A phenylalanine in a helix, next door to a glutamate, marks the site on this target, a Knr4/Smi1-like domain-containing protein from Oxalobacteraceae. The binder is a 64-residue minibinder. All structures and outcomes here are computed, with each effect judged from a modelled interface and nothing measured in a lab.

Target sequence: MKLLSIEKIQAGLDKEFFPLEPMLSGYRIIRKILPEDKVAKTEATLGVKFPNEFRTIISEFDFGMLTIGPIVFCAKGDYIQELIDLNTSVCWWREGQRPENMIMIGNSDPFTILLDVNSGCVFAMDPEVGWEKSKIIAGNFLDFFRGIGTAMLMRNEIDDRRGLAQGIFENVKSEDLEFWSQLAQ

Starting binder: MRRHLRAVQRELEAAGHAVFVNTPRGRIIARTPEGEYLLILLEPLDPDARRVRITVIELPRRDQ

Predicted starting complex, target first:
Amino acid sequence: MKLLSIEKIQAGLDKEFFPLEPMLSGYRIIRKILPEDKVAKTEATLGVKFPNEFRTIISEFDFGMLTIGPIVFCAKGDYIQELIDLNTSVCWWREGQRPENMIMIGNSDPFTILLDVNSGCVFAMDPEVGWEKSKIIAGNFLDFFRGIGTAMLMRNEIDDRRGLAQGIFENVKSEDLEFWSQLAQ
Amino acid sequence: MRRHLRAVQRELEAAGHAVFVNTPRGRIIARTPEGEYLLILLEPLDPDARRVRITVIELPRRDQ
């Protein structure tokens, strides 16, 4: 099976969630250009350089109020500020300095969603275990983003949800099938 | 707050709903087996959220 394109994911989320607005908002992918100087300033503040896939996607779509299934990127209207807050004020690493190459990019209760800015890999951290034992849930942010969109839209269309989770797990080069199994169920 | 959200999530999942928790907003979206959506709001009654008010709202689809 193949991951849905962002365009198909956007269309599917529009179909599913636009009729529920304004009572339920923040569940659709909406185009919004983020100025390059804001992205660069965020990188400087956090001491990282965003992987190209992450930079491109957060610059083209409105992450300020975006939730895809259980994955919450931001609910406050400003994803740049959310990224800064998550990685300076919210101590997901518990003590000491934030790991140099790791940033929190979202939340999927109970998991903290982390991005390794050097490898581009995405992780789900169990706060009870900590970030060092986290498993790769996707090999890059683009695959992660398409993976969660695919899971959300296709889980309602097929009976074999275990097969769906397995297919996404393979396509995103994950090391954590349980994450994708829970998402697709 | 998180504890309450998980408790509600578990009950809804046991009843066959597809459940999505939005912890930052204190709300849950549940899709019934029939394809209808519920919005569940948890509002703290105490500063430390020991008690919460739970409101269940059926979400009508406007394209009906």

In the starting model, the binder's strands and loops lie against the target's Phe17 and nearby Glu16, Pro19, Leu20, Met23, Leu24 and Tyr27. Each candidate makes one swap in the incumbent, the best design up to that point, and is compared with it.

## Candidate 1: R6K

The binder's Arg6, on its helix, only grazes the target's Asp109 and Pro110. With lysine there, predicted binding is about the same, and the starting design stays.

Lys6 brushes the target's Gln185 in a shifted pose, where binder Glu13 gains a salt bridge and binder Arg2 loses one. The gains and losses may simply cancel.

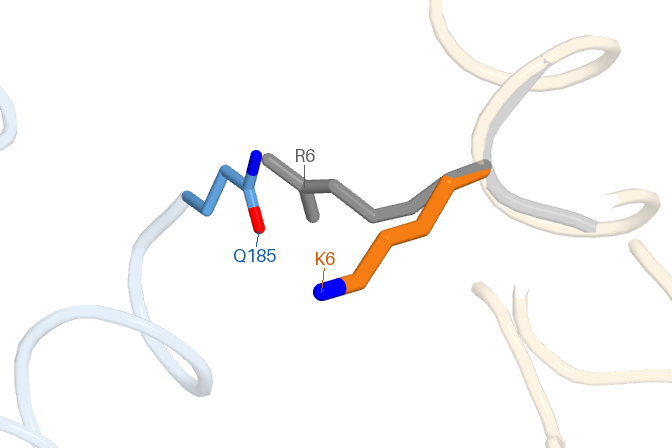
R6K near the target's Gln185, with the old binder laid onto the new pose, the old side chain gray, the new one orange and target residues blue. Dashes in these pictures mark polar contacts in a single prediction; the discussion ignores those that don't recur across predictions.

## Candidate 2: F20G

Phe20, on the binder's first strand, rests against the target's Gly69, Pro70 and Met152. The glycine version ranks worse and is dropped.

The model no longer places the binder with confidence. Losing the ring probably removes a hydrophobic anchor, and glycine may also loosen the strand.

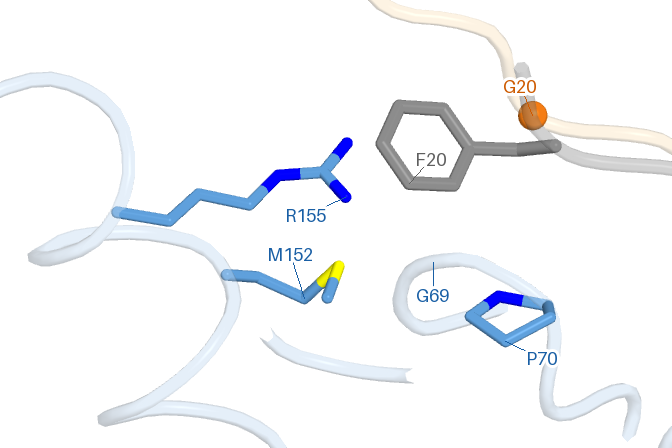
F20G with the target's Gly69, Pro70, Met152 and Arg155.

## Candidate 3: Y37R

On the third strand, binder Tyr37 hydrogen-bonds to the target's Glu16 and packs against Glu16, Phe17 and Leu20. Predicted affinity falls with arginine, so the tyrosine stays.

No reliable pose emerges. Arginine could in principle pair with the glutamate, but it is likely a poor substitute for a ring against the two hydrophobic residues.

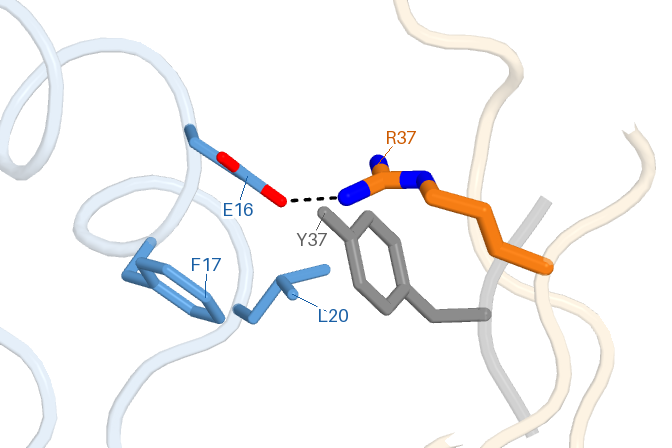
Y37R with the target's Glu16, Phe17 and Leu20.

## Candidate 4: I29W

Ile29, on the binder's second strand, contacts the target's Leu24 and Tyr27. Tryptophan is inferior by the score and is not kept.

The binder's placement is again uncertain. A plausible reading is that the space fits a compact, branched side chain and cannot take an indole.

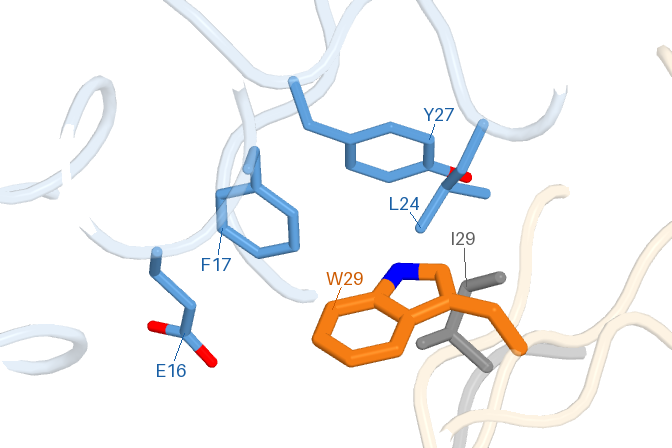
I29W with the target's Glu16, Phe17, Leu24 and Tyr27.

## Candidate 5: T23S

Thr23 sits in a binder loop, in glancing contact with the target's Asp109. Serine makes predicted binding stronger, and this candidate becomes the incumbent.

Ser23 itself only skims the target's Gly69 and Pro70, but the pose shifts. Binder Glu13 gains a salt bridge with target Arg161, Gln9 hydrogen-bonds to the backbone of target Gln185, and the Val19 backbone bonds to target Arg155. Binder Arg2 loses its salt bridge, and Phe20 now lies on the target's Glu16 and Phe17. Dropping a methyl group may let the binder settle differently, though candidate 1 gains some of the same contacts without benefit.

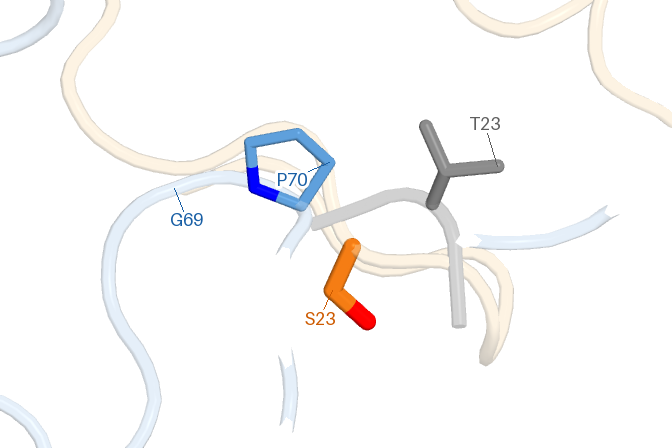
T23S near the target's Gly69 and Pro70, with the old binder laid onto the new pose.

## Candidate 6: H17F

The binder's His17, in a loop, has no lasting contact with the target. Phenylalanine leaves predicted affinity essentially unchanged and is not adopted.

The new ring also finds no partner, which presumably explains why the swap matters so little.

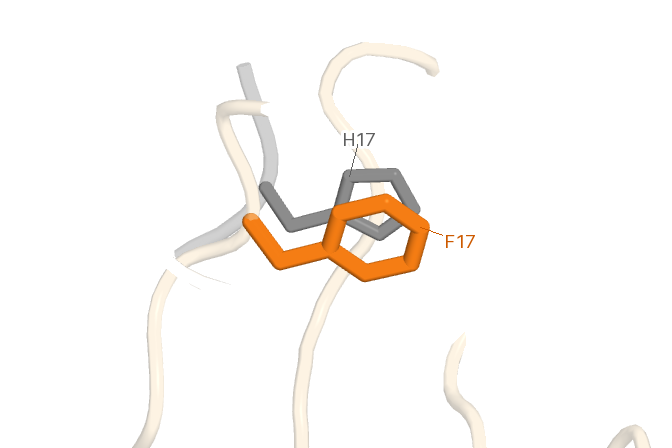
H17F, with no target residue close enough to draw.

## Candidate 7: F20M

Binder Phe20 now packs against the target's Glu16 and Phe17. Predicted binding is weaker with methionine, and the incumbent holds.

Met20 touches the target's Phe17, Gly69 and Met152 in a shifted pose. Binder Arg2 regains its salt bridge, but the bonds from Gln9 to target Gln185 and from Glu13 to target Arg161 disappear. A flexible chain seems to brace this spot less well than a flat ring.

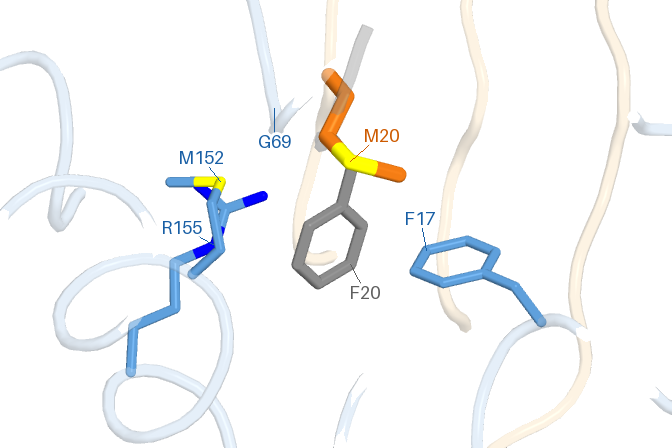
F20M with the target's Phe17, Gly69, Met152 and Arg155, with the old binder laid onto the new pose.

## Candidate 8: R27V

Arg27, on the binder's second strand, lightly touches the target's Leu24 and Tyr27. Valine ranks worse, so arginine remains.

Val27 makes no consistent contact. Elsewhere some contacts form, while binder Val21 leaves the target's Phe17 and Tyr27 and the Val19 backbone loses its bond to target Asn156. The long arginine may support the surrounding fit, but its own slight contacts do not explain the drop.

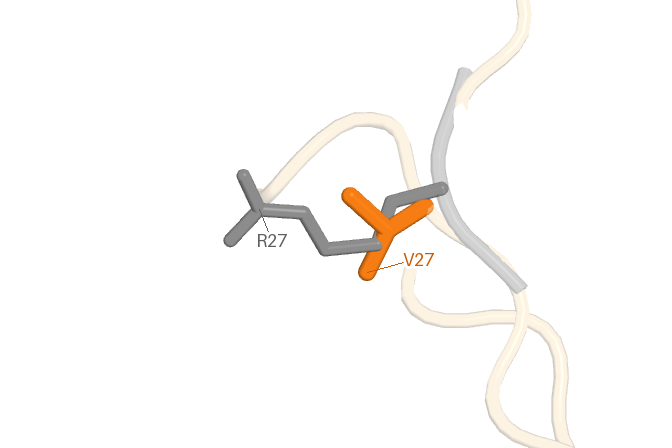
R27V, with the old binder laid onto the new pose and no target residue close enough to draw.

## Candidate 9: P24V

The binder's loop residue Pro24 nestles against the target's Pro70, Val72, Ser108 and Asp109. With valine, predicted affinity falls, and the swap is discarded.

Val24 reaches only the target's Val72 and Asn107. Despite new contacts nearby, binder Gln9 loses its bond to target Gln185 and Glu13 its bridge to target Arg161. Proline's rigid ring probably both fits this patch and holds the loop in shape.

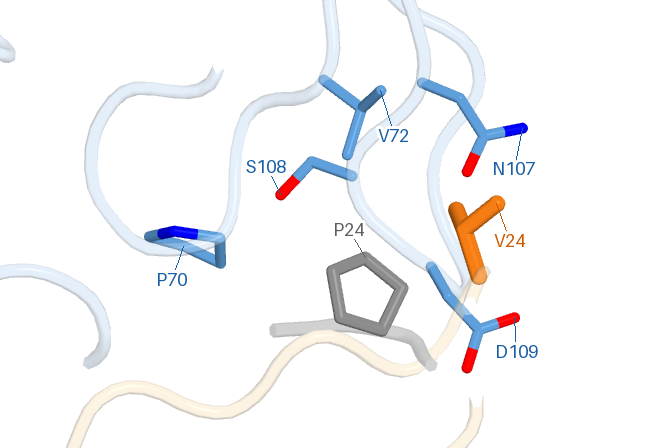
P24V with the target's Pro70, Val72, Asn107, Ser108 and Asp109.

## Candidate 10: R6Y

In the incumbent, binder Arg6 hydrogen-bonds to the target's Gln185 and to the backbone of Gln182. Tyrosine ranks about level, and the incumbent is retained.

Tyr6 packs on target Gln185 without those bonds. Since lysine is also tolerated in the starting design, this position appears undemanding.

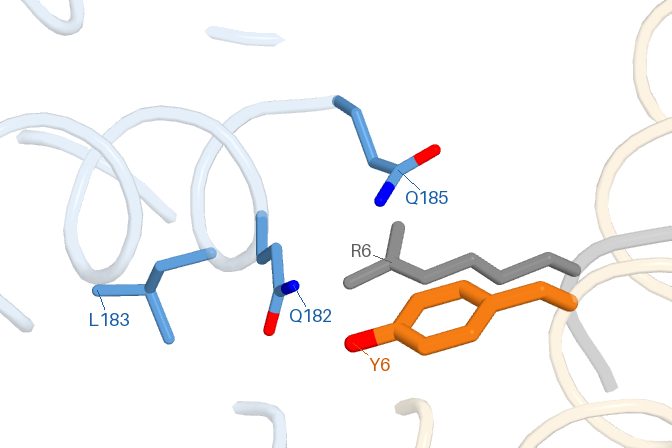
R6Y with the target's Gln182, Leu183 and Gln185.

## Candidate 11: F20W

Binder Phe20, lying on the target's Glu16 and Phe17, becomes tryptophan. The result is superior by the score and takes over as the incumbent, carrying T23S+F20W.

Trp20 keeps both contacts and adds a hydrogen bond to the backbone of target Met152. Binder Asn22 also bonds to the backbone of target Gly69, while Val21 loses its packing. The indole likely helps by combining a broad aromatic face with an NH donor that phenylalanine lacks.

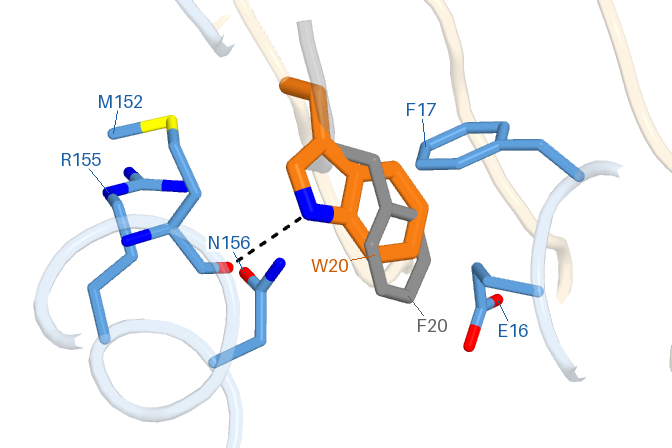
F20W with the target's Glu16, Phe17, Met152, Arg155 and Asn156.

## Candidate 12: V19S

Val19, on the binder's first strand, hydrogen-bonds through its backbone to the target's Arg155 and Asn156. Serine makes no real difference to predicted binding and is not carried forward.

Ser19 has no stable contact, and the pose shifts. Binder Trp20 gains packing on the target's Gly69, Pro70 and Met152, while the binder's helix loses contacts with target Pro110, Gln182 and Gln185. The two arrangements appear to be comparable.

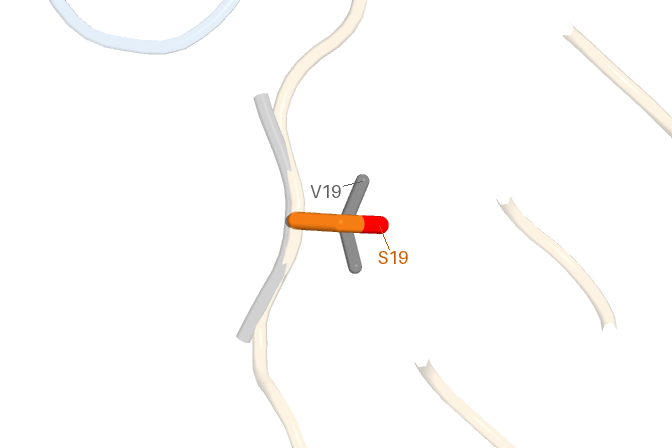
V19S, with the old binder laid onto the new pose and no target residue close enough to draw.

## Candidate 13: E13D

From the binder's helix, Glu13 forms salt bridges with the target's Arg155 and Arg161. Aspartate is inferior by the score, so glutamate stays.

Asp13 keeps both bridges, and the only loss is binder Tyr37's packing on target Glu16. The shorter side chain may reach the arginines with poorer geometry, but the contacts do not settle the matter.

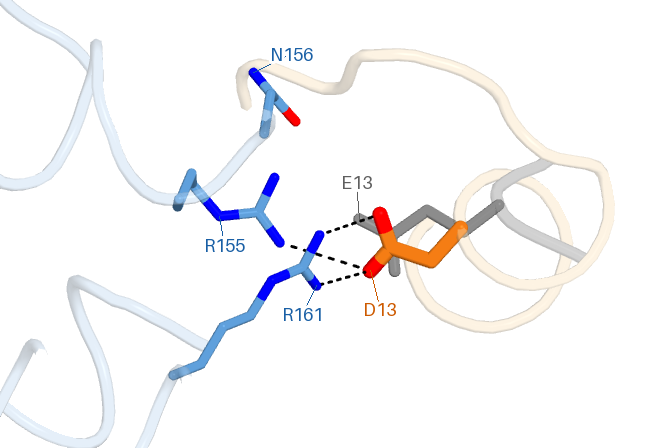
E13D with the target's Arg155, Asn156 and Arg161.

## Candidate 14: N22D

Asn22, on the binder's first strand, hydrogen-bonds to the backbone of the target's Gly69. Predicted affinity rises with aspartate, and the incumbent becomes T23S+F20W+N22D.

Asp22 instead packs against the target's Tyr27 and hydrogen-bonds to it. Binder Arg27 bonds to the same tyrosine, Arg25 bonds to target Thr67, and Leu39 packs on target Leu24. A carboxylate is a good acceptor for a tyrosine hydroxyl, and its charge may help organize the nearby binder arginines.

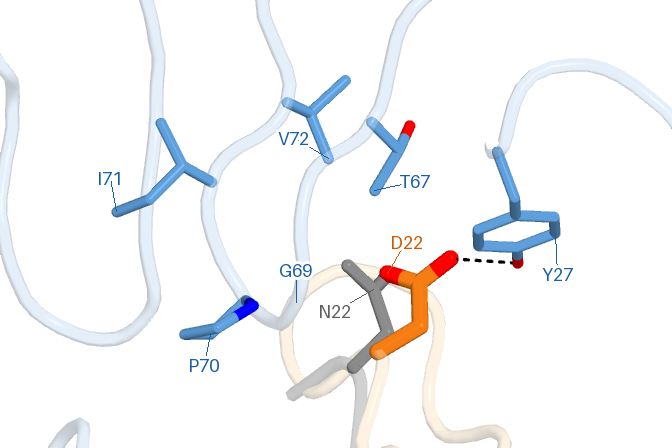
N22D with the target's Tyr27, Thr67, Gly69, Pro70, Ile71 and Val72.

## Candidate 15: W20L

Binder Trp20 covers the target's Glu16 and Phe17 and bonds to the backbone of Met152. With leucine, predicted binding is far weaker, and the swap is rejected.

The leucine touches the target's Phe17 and Gly69 but has no side-chain donor. Binder Ile29 also loses target Phe17, and Leu39 loses target Leu24. Taken with glycine and methionine, this suggests that the position needs a large aromatic ring and that hydrophobicity alone is insufficient.

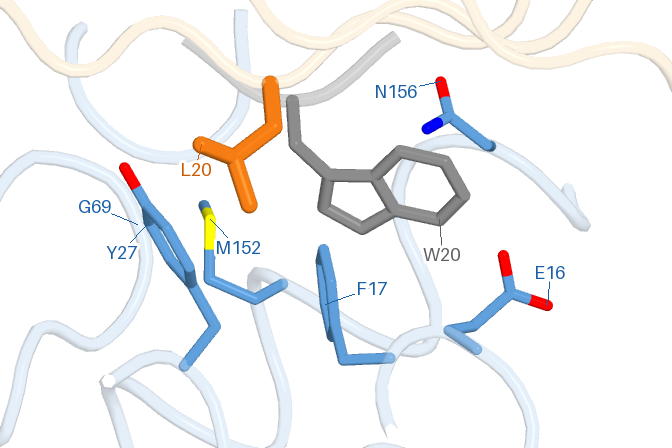
W20L with the target's Glu16, Phe17, Tyr27, Gly69, Met152 and Asn156.

## Candidate 16: E13Q

Binder Glu13, still paired with the target's Arg155 and Arg161, becomes glutamine. This candidate ranks far worse, leaving the incumbent in place.

Gln13 makes only faint contact with the two arginines and target Gln185. Glutamine has glutamate's length without its charge, so the lost salt bridges are the likely cause. Aspartate's smaller penalty suggests that charge matters most here and reach second.

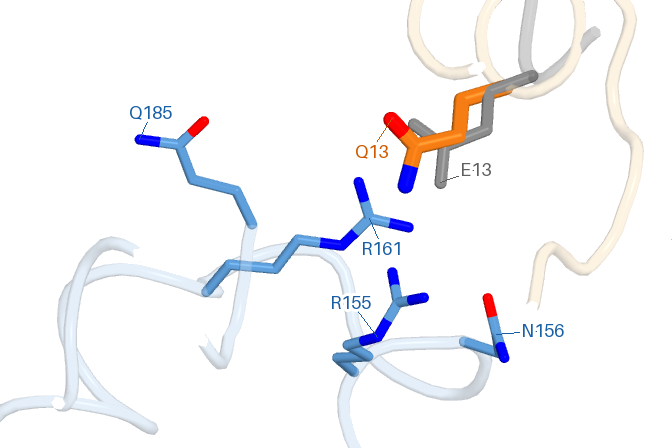
E13Q with the target's Arg155, Asn156, Arg161 and Gln185.

## Candidate 17: R2G

Arg2, at the start of the binder's helix, leans on the target's Pro110. Predicted affinity holds steady with glycine, and the incumbent stays.

Gly2 has no persistent contact with the target, so the arginine's packing probably contributes little.

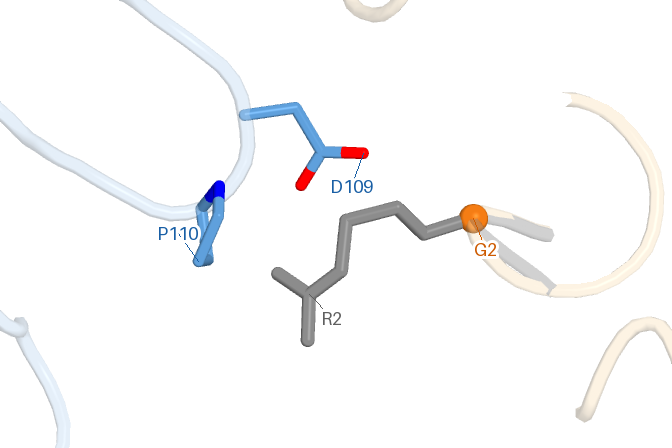
R2G with the target's Asp109 and Pro110.

## Candidate 18: R62H

In the binder's tail, Arg62 packs on the target's Pro19 and shares a backbone-to-backbone hydrogen bond with it. Histidine is on a par by the score and is not taken up.

His62 keeps that bond and adds hydrogen bonds to the backbone of the target's Pro19 and Glu21. The main chain may be what counts here, and either residue supplies it.

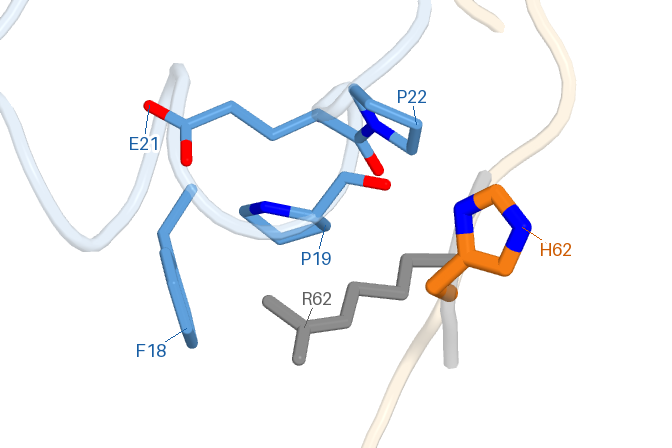
R62H with the target's Phe18, Pro19, Glu21 and Pro22.

## The best design

Candidate 14, with T23S+F20W+N22D, is the best overall. It ranks far better than the start, and its predicted interface is confident.

Final binder: MRRHLRAVQRELEAAGHAVWVDSPRGRIIARTPEGEYLLILLEPLDPDARRVRITVIELPRRDQ

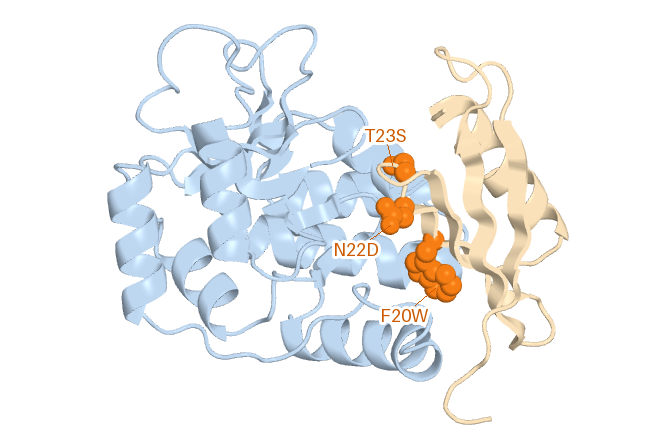
The whole final complex, with the target pale blue, the binder pale orange and the side chains that differ from the start as orange spheres.

## What the target wants

The predictions favor a large aromatic at binder position 20, ideally tryptophan, which lies on the target's Glu16 and Phe17 and bonds to the Met152 backbone. They also favor glutamate at 13, facing target Arg155 and Arg161, and aspartate at 22, beside target Tyr27.

Around these, the models prefer binder Tyr37 against the target's Glu16 and Leu20, and a compact Ile29 against its Phe17, Leu24 and Tyr27. In the binder's loop, serine does better than threonine at 23, and proline suits position 24, by target Pro70 and Val72. Binder Arg27, which ends up bonded to target Tyr27, is worth keeping. Binder positions 2, 6, 17, 19 and 62 tolerate the swaps tried, with no predicted gain.

The predictions argue most strongly against leucine at binder position 20 and against removing the charge at 13. They also disfavor glycine or methionine at 20, a shorter acid at 13, a bulky ring at 29, arginine at 37, and valine at 24 or 27.